The target is an EF-hand domain-containing protein from Malpighiales.

Target sequence: MRQISTKGASKRLDEAQLRKIFIQFDANGDHVLSKEEIKKAFEHLGAVIPGYRANRGISHADANGDGQVNLTDELDDLVKYAVRVGYSVK

Starting antibody, VH and VL: VH: EVQLLESGGGLEQPGGSLRLSCVVSGFTVSSYSMNWVRQAPGKGLEWVAIIFSIIGNTYHADSVKGRFTISRDDSKNTLFLQMNNLRAEDTAVYYCTTDELDLGFITFEFWGQGTLVTVSS VL: DIVMTQSPLSLPVSPGEPASISCRSTQSSKKKSSLVVDWYLQKPGQSPQLLIYLGSNRASGVPDRFSGSGSGTYFTLKISRVEAEDFGVYYCVQTLHIPFTFGQGTKLEIK

Here is the predicted structure of the unmutated complex.
Amino acid sequence: MRQISTKGASKRLDEAQLRKIFIQFDANGDHVLSKEEIKKAFEHLGAVIPGYRANRGISHADANGDGQVNLTDELDDLVKYAVRVGYSVK
Amino acid sequence: EVQLLESGGGLEQPGGSLRLSCVVSGFTVSSYSMNWVRQAPGKGLEWVAIIFSIIGNTYHADSVKGRFTISRDDSKNTLFLQMNNLRAEDTAVYYCTTDELDLGFITFEFWGQGTLVTVSS
Amino acid sequence: DIVMTQSPLSLPVSPGEPASISCRSTQSSKKKSSLVVDWYLQKPGQSPQLLIYLGSNRASGVPDRFSGSGSGTYFTLKISRVEAEDFGVYYCVQTLHIPFTFGQGTKLEIK
């Protein structure tokens, strides 16, 4: 696996890559990620306990707590959470 | 050696249909995200549709949503664009593209040569 | 939708001169992530080819006279010394938000 690494740019690149991964789990194309879809995304990223990561990600991204993250204005917070806890595209 | 070869373009009347094909070699069509991008004569590039690799979900540009459908057939290693209810503004060269084979940083890494669709009365 | 606006739309240059092309996006809110852009060159009669991805990374085989920079809503592609093979139409694109959107193109032409 080839890695792109510059200290200042690495975080933006990780966010860009992770965003592209999460979009791929919107199974019906309705621009909303369900809890189950977010769980599958974290499983793809190698989470040991994907359900826990999905719950934590939703709590950071979904203010009303309905278990969903829309792709237009909530996904950014989910991606920032994923970067903060150490996920990247392998 | 990745190769993408589009076909199925031609002349059609408004309201008609065409199906574009993109035969893929050098990798399995379902392993990577695939796009259609079009270019009207003398104009710029416009993204049309994507099918993602991981679960095969699709998105279409609003200008074609409900009329065009991206799909793939793994047995033929082929990407398709079904184009229904054609309009004059759909006249363009249609390119198939694939994302980066390795890291996923690049959305339009490999491009076919394109196939021309002309819609006129 | 994020609109990408390129400037200039036409850029006449002589071989050996520098060139600079800009790309500006509509950044709609604080909740949207900062964009990065990719840059493509379409030579006459050819399909587009990738030059720069994720803002500043050169694609394989792209000479180091090409550089990309910028953040937020403003991005720049620079060519330090234009060569004969560099003429064509340059496009920026954002691929972080669906729909993916291209700039309208900048024609680099000899003059």

Both the structures and the effects described here are computed by a structure prediction model, not measured, and may not reflect real binding.

The first round tests the mutation VH Y59->F, in CDR-H2 (residues are numbered sequentially along each chain), and predicted binding is weaker, so the starting design remains the parent. The change removes the hydroxyl of tyrosine and keeps its aromatic ring. Neither the parent nor the mutant is placed reliably against the target, so no contact can be compared. The loss may reflect the missing polar group, but the structures cannot confirm it.

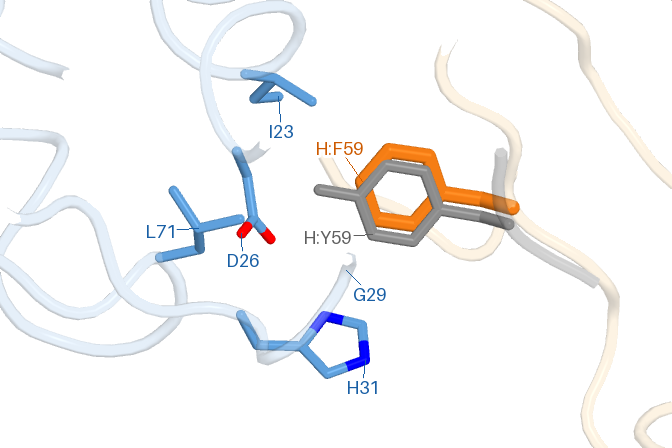
Close-up of VH Y59->F, with the old side chain in gray, the new one in orange and target residues I23, D26, G29, H31 and L71 in blue. Here and below, any dashes link polar atoms that lie close in one sampled model; the text counts only contacts that most of the models share.

The second round returns to the same residue with VH Y59->K, which is expected to reduce affinity; the parent is again kept. Lysine replaces the ring with a flexible, positively charged chain. The binding position is still uncertain on both sides of the comparison, so the contacts offer no explanation. Loss of the aromatic ring is one plausible cause.

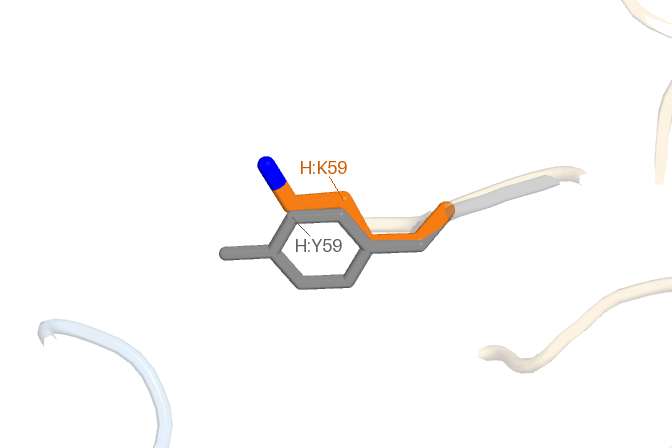
Close-up of VH Y59->K, with the old binder laid onto the new pose and no target residue close enough to be drawn.

In the third round the mutation is VL Y53->R, in the framework, and it is computed to be neutral: affinity is expected to stay about the same, and the parent does not change. A neutral aromatic side chain gives way to a long, positively charged one. With no dependable pose before or after, it is unclear whether this residue meets the target at all.

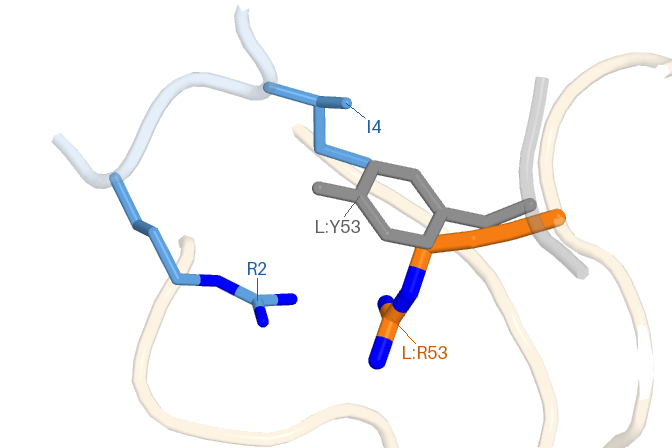
Close-up of VL Y53->R, with target residues R2 and I4.

The fourth round changes CDR-L3 through VL H97->Y. This mutation is predicted to improve binding, and the design carrying it becomes the parent. Histidine at this position has no reliably placed contact. Tyrosine does: it lies against target R19 and D76 and hydrogen-bonds to D76. A larger aromatic side chain that also carries a hydroxyl can offer both kinds of contact, which probably contributes to the gain.

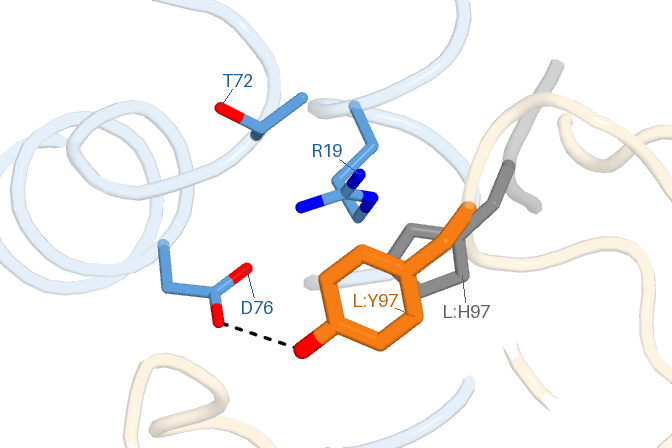
Close-up of VL H97->Y, with target residues R19, T72 and D76.

The fifth round makes the mutation VH Y59->R in the new parent, and the result is expected to be a much weaker binder, so it is dropped. The role of Y59 is now visible. Its side chain touches target I23, D26, G29, H31 and L71, and hydrogen-bonds to D26 and to the backbone of I23. With arginine, the model no longer places the antibody with confidence. Arginine's positive charge could in principle suit the acidic D26, but it apparently does not make up for the lost aromatic contacts.

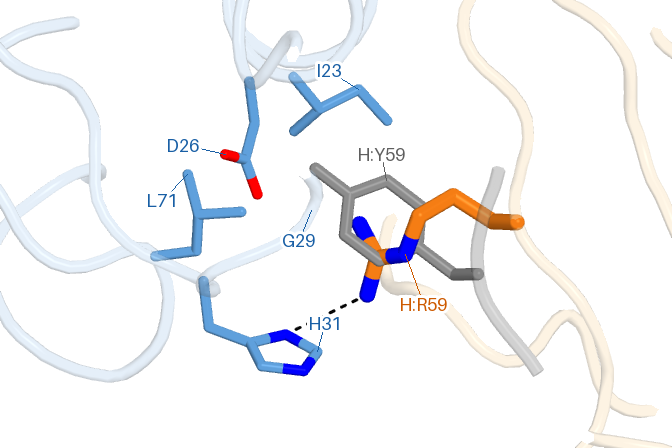
Close-up of VH Y59->R, with target residues I23, D26, G29, H31 and L71.

Round six applies VH I54->G, also in CDR-H2, and leaves predicted affinity about the same; the parent stands. In the parent, I54 hydrogen-bonds through its backbone to target Q24 and rests its side chain on Q24, F25 and H44. Glycine keeps none of these contacts, and neighboring I55, N57 and Y59 each lose one as well. The only gain is VH L103 reaching target L13. So many losses would suggest a weaker binder, and the contacts do not explain why none is predicted.

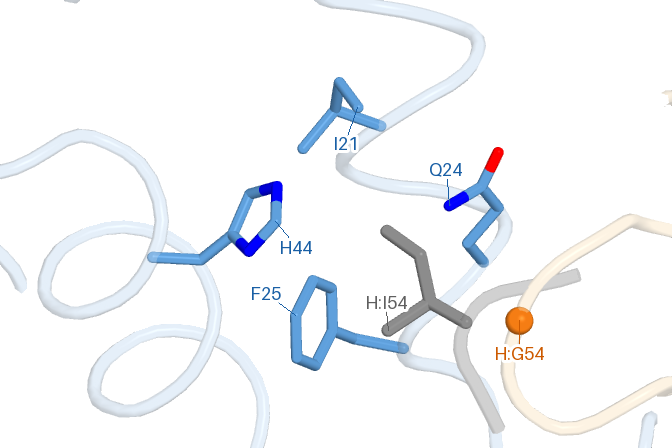
Close-up of VH I54->G, with target residues I21, Q24, F25 and H44.

The seventh round tests VL S60->D, in CDR-L2, and no real change in binding is expected, so the parent is retained. Neither the small polar serine nor the negatively charged aspartate holds a lasting contact with the target. A residue that stays clear of the interface would be expected to matter little, which fits the result.

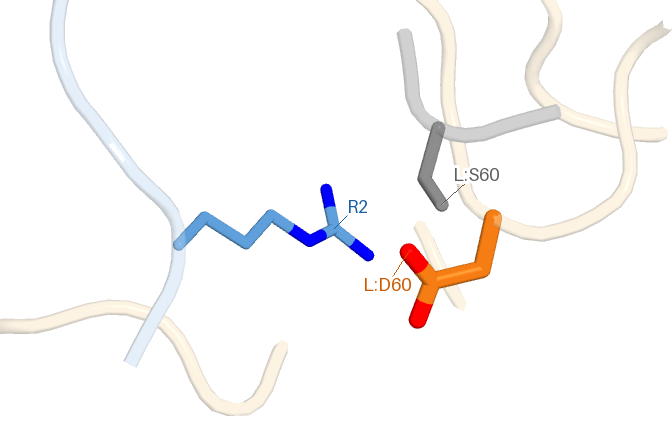
Close-up of VL S60->D, with target residue R2.

Round eight goes back to CDR-H2 with VH I54->V, computed to be unfavorable; the parent is unchanged. Valine is only slightly smaller than isoleucine, and it keeps the backbone hydrogen bond to target Q24 and the contacts with Q24 and F25. Only the contact with H44 disappears. That loss might seem to account for the drop, but glycine at the same position loses H44 and more without a predicted penalty. The cause therefore remains open.

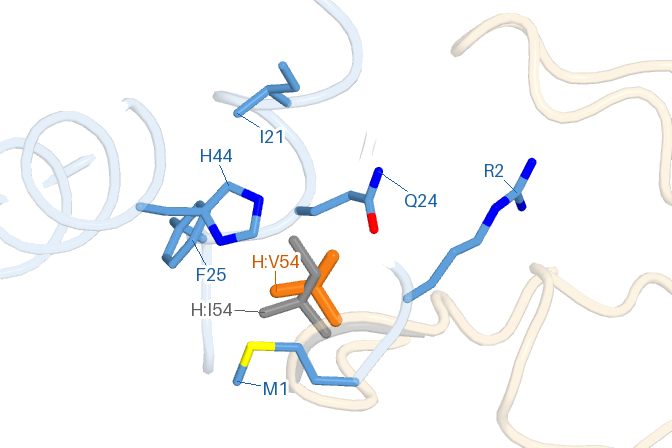
Close-up of VH I54->V, with target residues M1, R2, I21, Q24, F25 and H44.

The ninth round introduces VL V36->T, in CDR-L1, and predicted binding is stronger, which makes this design the parent. The two side chains are similar in size, but threonine is polar. Both touch target R12, so the direct contact is unchanged. Elsewhere, VL K31 gains a hydrogen bond to the backbone of target T72, and VL I98 settles against H31. These additions accompany the improvement, but how the mutation would bring them about is not evident.

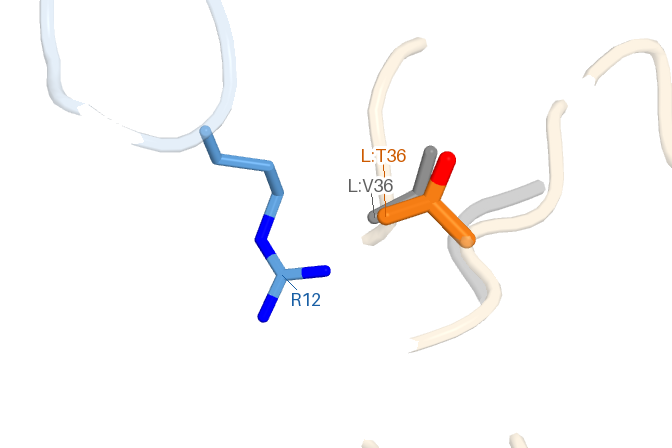
Close-up of VL V36->T, with target residue R12.

In round ten, VH Y59->A is predicted to impair binding severely, and the parent is kept. Alanine holds no lasting contact where tyrosine touches five target residues and hydrogen-bonds to D26. The whole pose shifts: S53 loses its hydrogen bond to target Q24, while the one from N57 moves from the backbone of I23 to that of Q24. Alanine is probably too small to fill the space left by the aromatic ring.

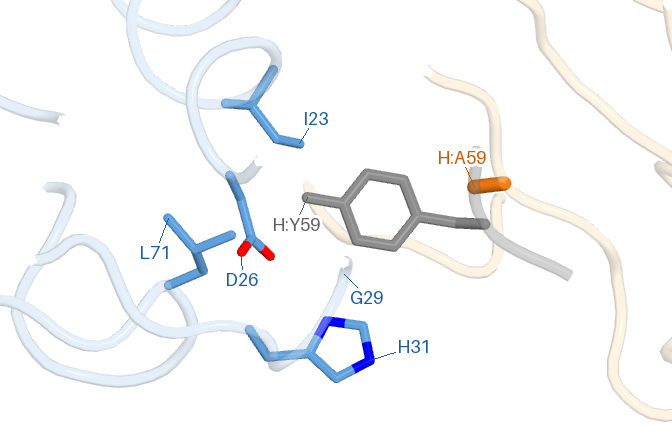
Close-up of VH Y59->A, with target residues I23, D26, G29, H31 and L71.

Round eleven brings VL L96->Y, in CDR-L3, which is expected to enhance affinity and becomes part of the parent. Leucine already lies on target R19 and hydrogen-bonds to it through its backbone, and tyrosine does both as well. The surroundings rearrange: VL K31 forms a salt bridge with D77 in place of its bond to T72, VL Y97 reaches T72, and VL K32 gives up its bonds to D76 and D77. A larger, aromatic surface against R19 may help, though the listed contacts at this position are the same.

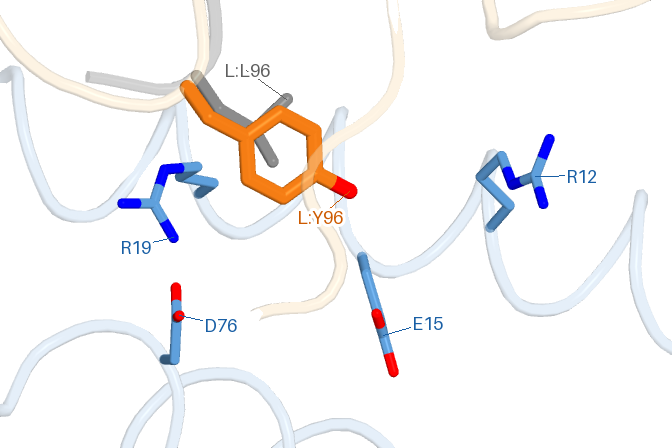
Close-up of VL L96->Y, with target residues R12, E15, R19 and D76.

The twelfth round moves to CDR-H3 with VH L103->I, and the mutant is expected to be a weaker binder than the parent, which therefore stays. L103 lies against target L13 and hydrogen-bonds through its backbone to Q17. Isoleucine keeps the backbone bond but loses L13, and nearby VH I106 comes away from K20. Both side chains are hydrophobic and equal in atom count, so the branching of isoleucine may simply fit less well here.

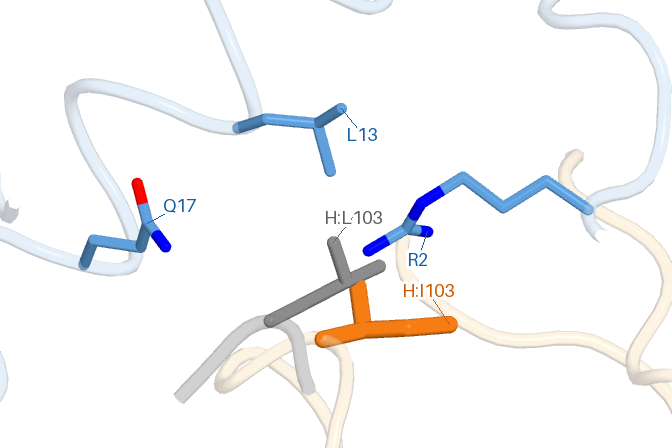
Close-up of VH L103->I, with target residues R2, L13 and Q17.

Round thirteen replaces a CDR-L3 residue through VL I98->P, computed to be favorable, and the mutant is the new parent. I98 touches target H31. Proline instead touches I23 and hydrogen-bonds to H31 through its backbone. There are exchanges nearby: VL S34 and Y96 gain hydrogen bonds to D76, whereas Y97 loses its own, and K31 gives up its salt bridge with D77. Proline's rigidity may help hold the loop in a suitable shape.

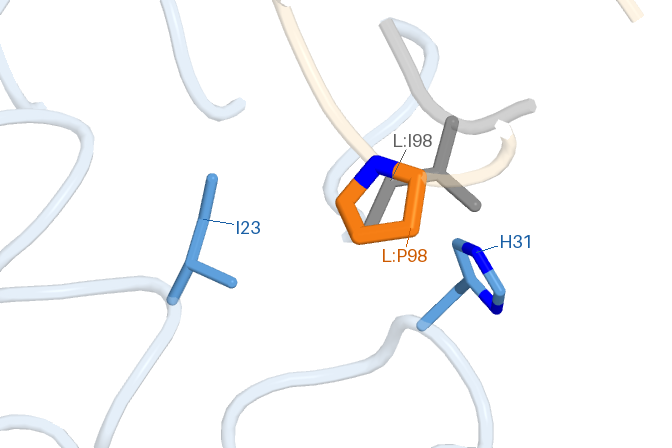
Close-up of VL I98->P, with target residues I23 and H31.

The fourteenth round combines two mutations, VH S33->G in CDR-H1 and VL Y96->F in CDR-L3. Together they are predicted to improve binding, and the pair is carried forward. S33 hydrogen-bonds to target K20, and glycine retains only a marginal contact there. At position 96, phenylalanine keeps the contacts with R19 and D76 but loses the hydrogen bond to D76. Meanwhile VH Y59 gains contact with L71 and a hydrogen bond to the backbone of I23. Neither mutation is tested alone, so the benefit cannot be assigned to one of them.

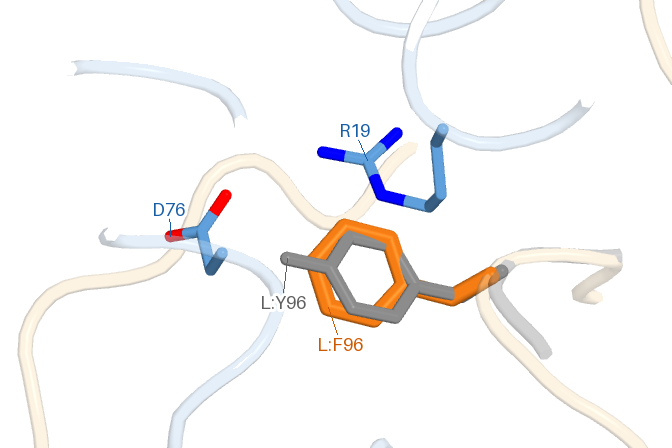
Close-up of VL Y96->F, with target residues R19 and D76.

Round fifteen tests VH F105->V, in CDR-H3, and predicted binding is essentially level with the parent, which is not replaced. F105 lies against target L13 and A16. Valine keeps A16, exchanges L13 for Q17, and is accompanied by the loss of a backbone hydrogen bond from VL G70 to R12. Valine is smaller but still hydrophobic, which may be why the change is tolerated.

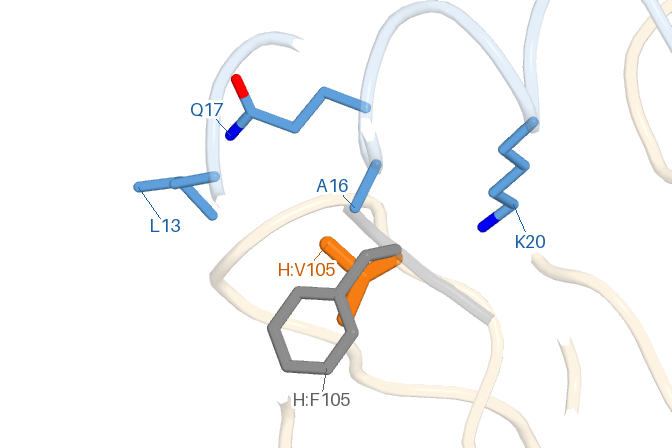
Close-up of VH F105->V, with target residues L13, A16, Q17 and K20.

The sixteenth round places a charge at that position with VH F105->D, and affinity is expected to fall sharply; the parent is kept. Aspartate forms a salt bridge with target R2 and touches Q17, but the contacts with L13 and A16 are gone. In CDR-H2, F52 also leaves K20, and S53 loses its hydrogen bond to Q24. A charged side chain is a poor substitute for a hydrophobic one beside L13 and A16, and the new salt bridge does not appear to compensate.

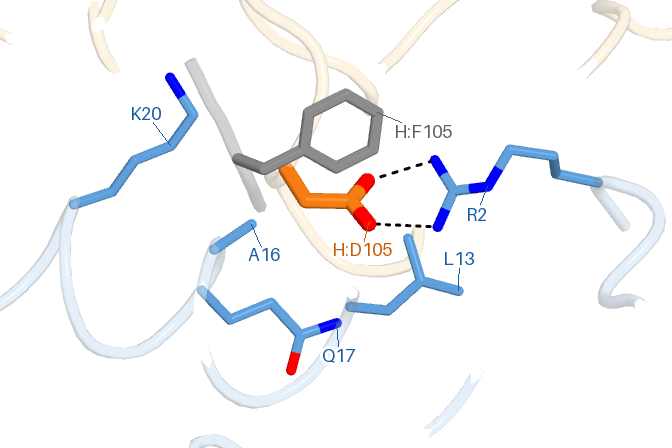
Close-up of VH F105->D, with target residues R2, L13, A16, Q17 and K20.

The best design overall is therefore the parent from round fourteen, carrying VH S33->G with VL V36->T, L96->F, H97->Y and I98->P. It is predicted to bind far more strongly than the starting antibody.

Final antibody, VH and VL: VH: EVQLLESGGGLEQPGGSLRLSCVVSGFTVSSYGMNWVRQAPGKGLEWVAIIFSIIGNTYHADSVKGRFTISRDDSKNTLFLQMNNLRAEDTAVYYCTTDELDLGFITFEFWGQGTLVTVSS VL: DIVMTQSPLSLPVSPGEPASISCRSTQSSKKKSSLTVDWYLQKPGQSPQLLIYLGSNRASGVPDRFSGSGSGTYFTLKISRVEAEDFGVYYCVQTFYPPFTFGQGTKLEIK

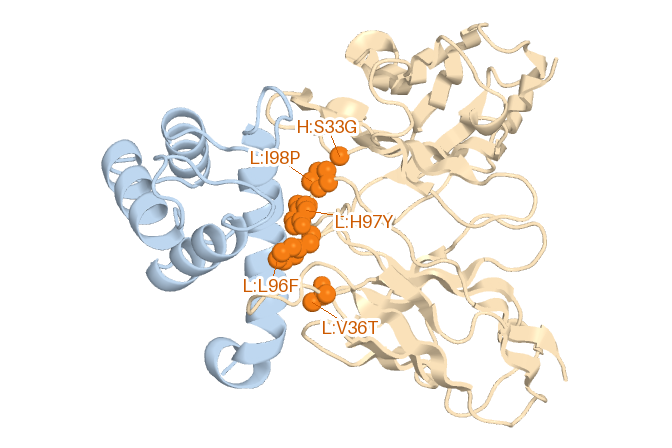
The whole final complex, with the target in pale blue, the binder in pale orange and the side chains that differ from the start as orange spheres.

For this target, the predictions most clearly favor a tyrosine at VH 59, where it meets I23, D26, G29, H31 and L71. Phenylalanine, lysine, arginine and alanine are all predicted to be worse, so both the ring and the hydroxyl seem worth keeping. CDR-H3 needs hydrophobic side chains facing L13 and A16: leucine is favored over isoleucine at VH 103, while VH 105 accepts phenylalanine or valine but not aspartate. In CDR-L3, the predictions favor an aromatic residue at VL 96, beside R19 and D76, tyrosine at VL 97 and proline at VL 98. Whether phenylalanine is better than tyrosine at VL 96 is unsettled, because it is tested only together with VH S33->G. Threonine is preferred to valine at VL 36, near R12, for reasons the contacts do not show.

The rest of CDR-H2 also carries much of the modelled interface, with F52, S53, I55 and N57 all meeting Q24, and VH D99 pairs its negative charge with K20. None of these is mutated, so their importance is inferred from contacts alone. VH I54 is ambiguous, since valine is predicted to be worse and glycine about equal. The substitutions tried at VL 53 and VL 60 make little predicted difference. What the predictions advise against most strongly is losing the tyrosine at VH 59 to a charged or very small residue, or placing a negative charge at VH 105.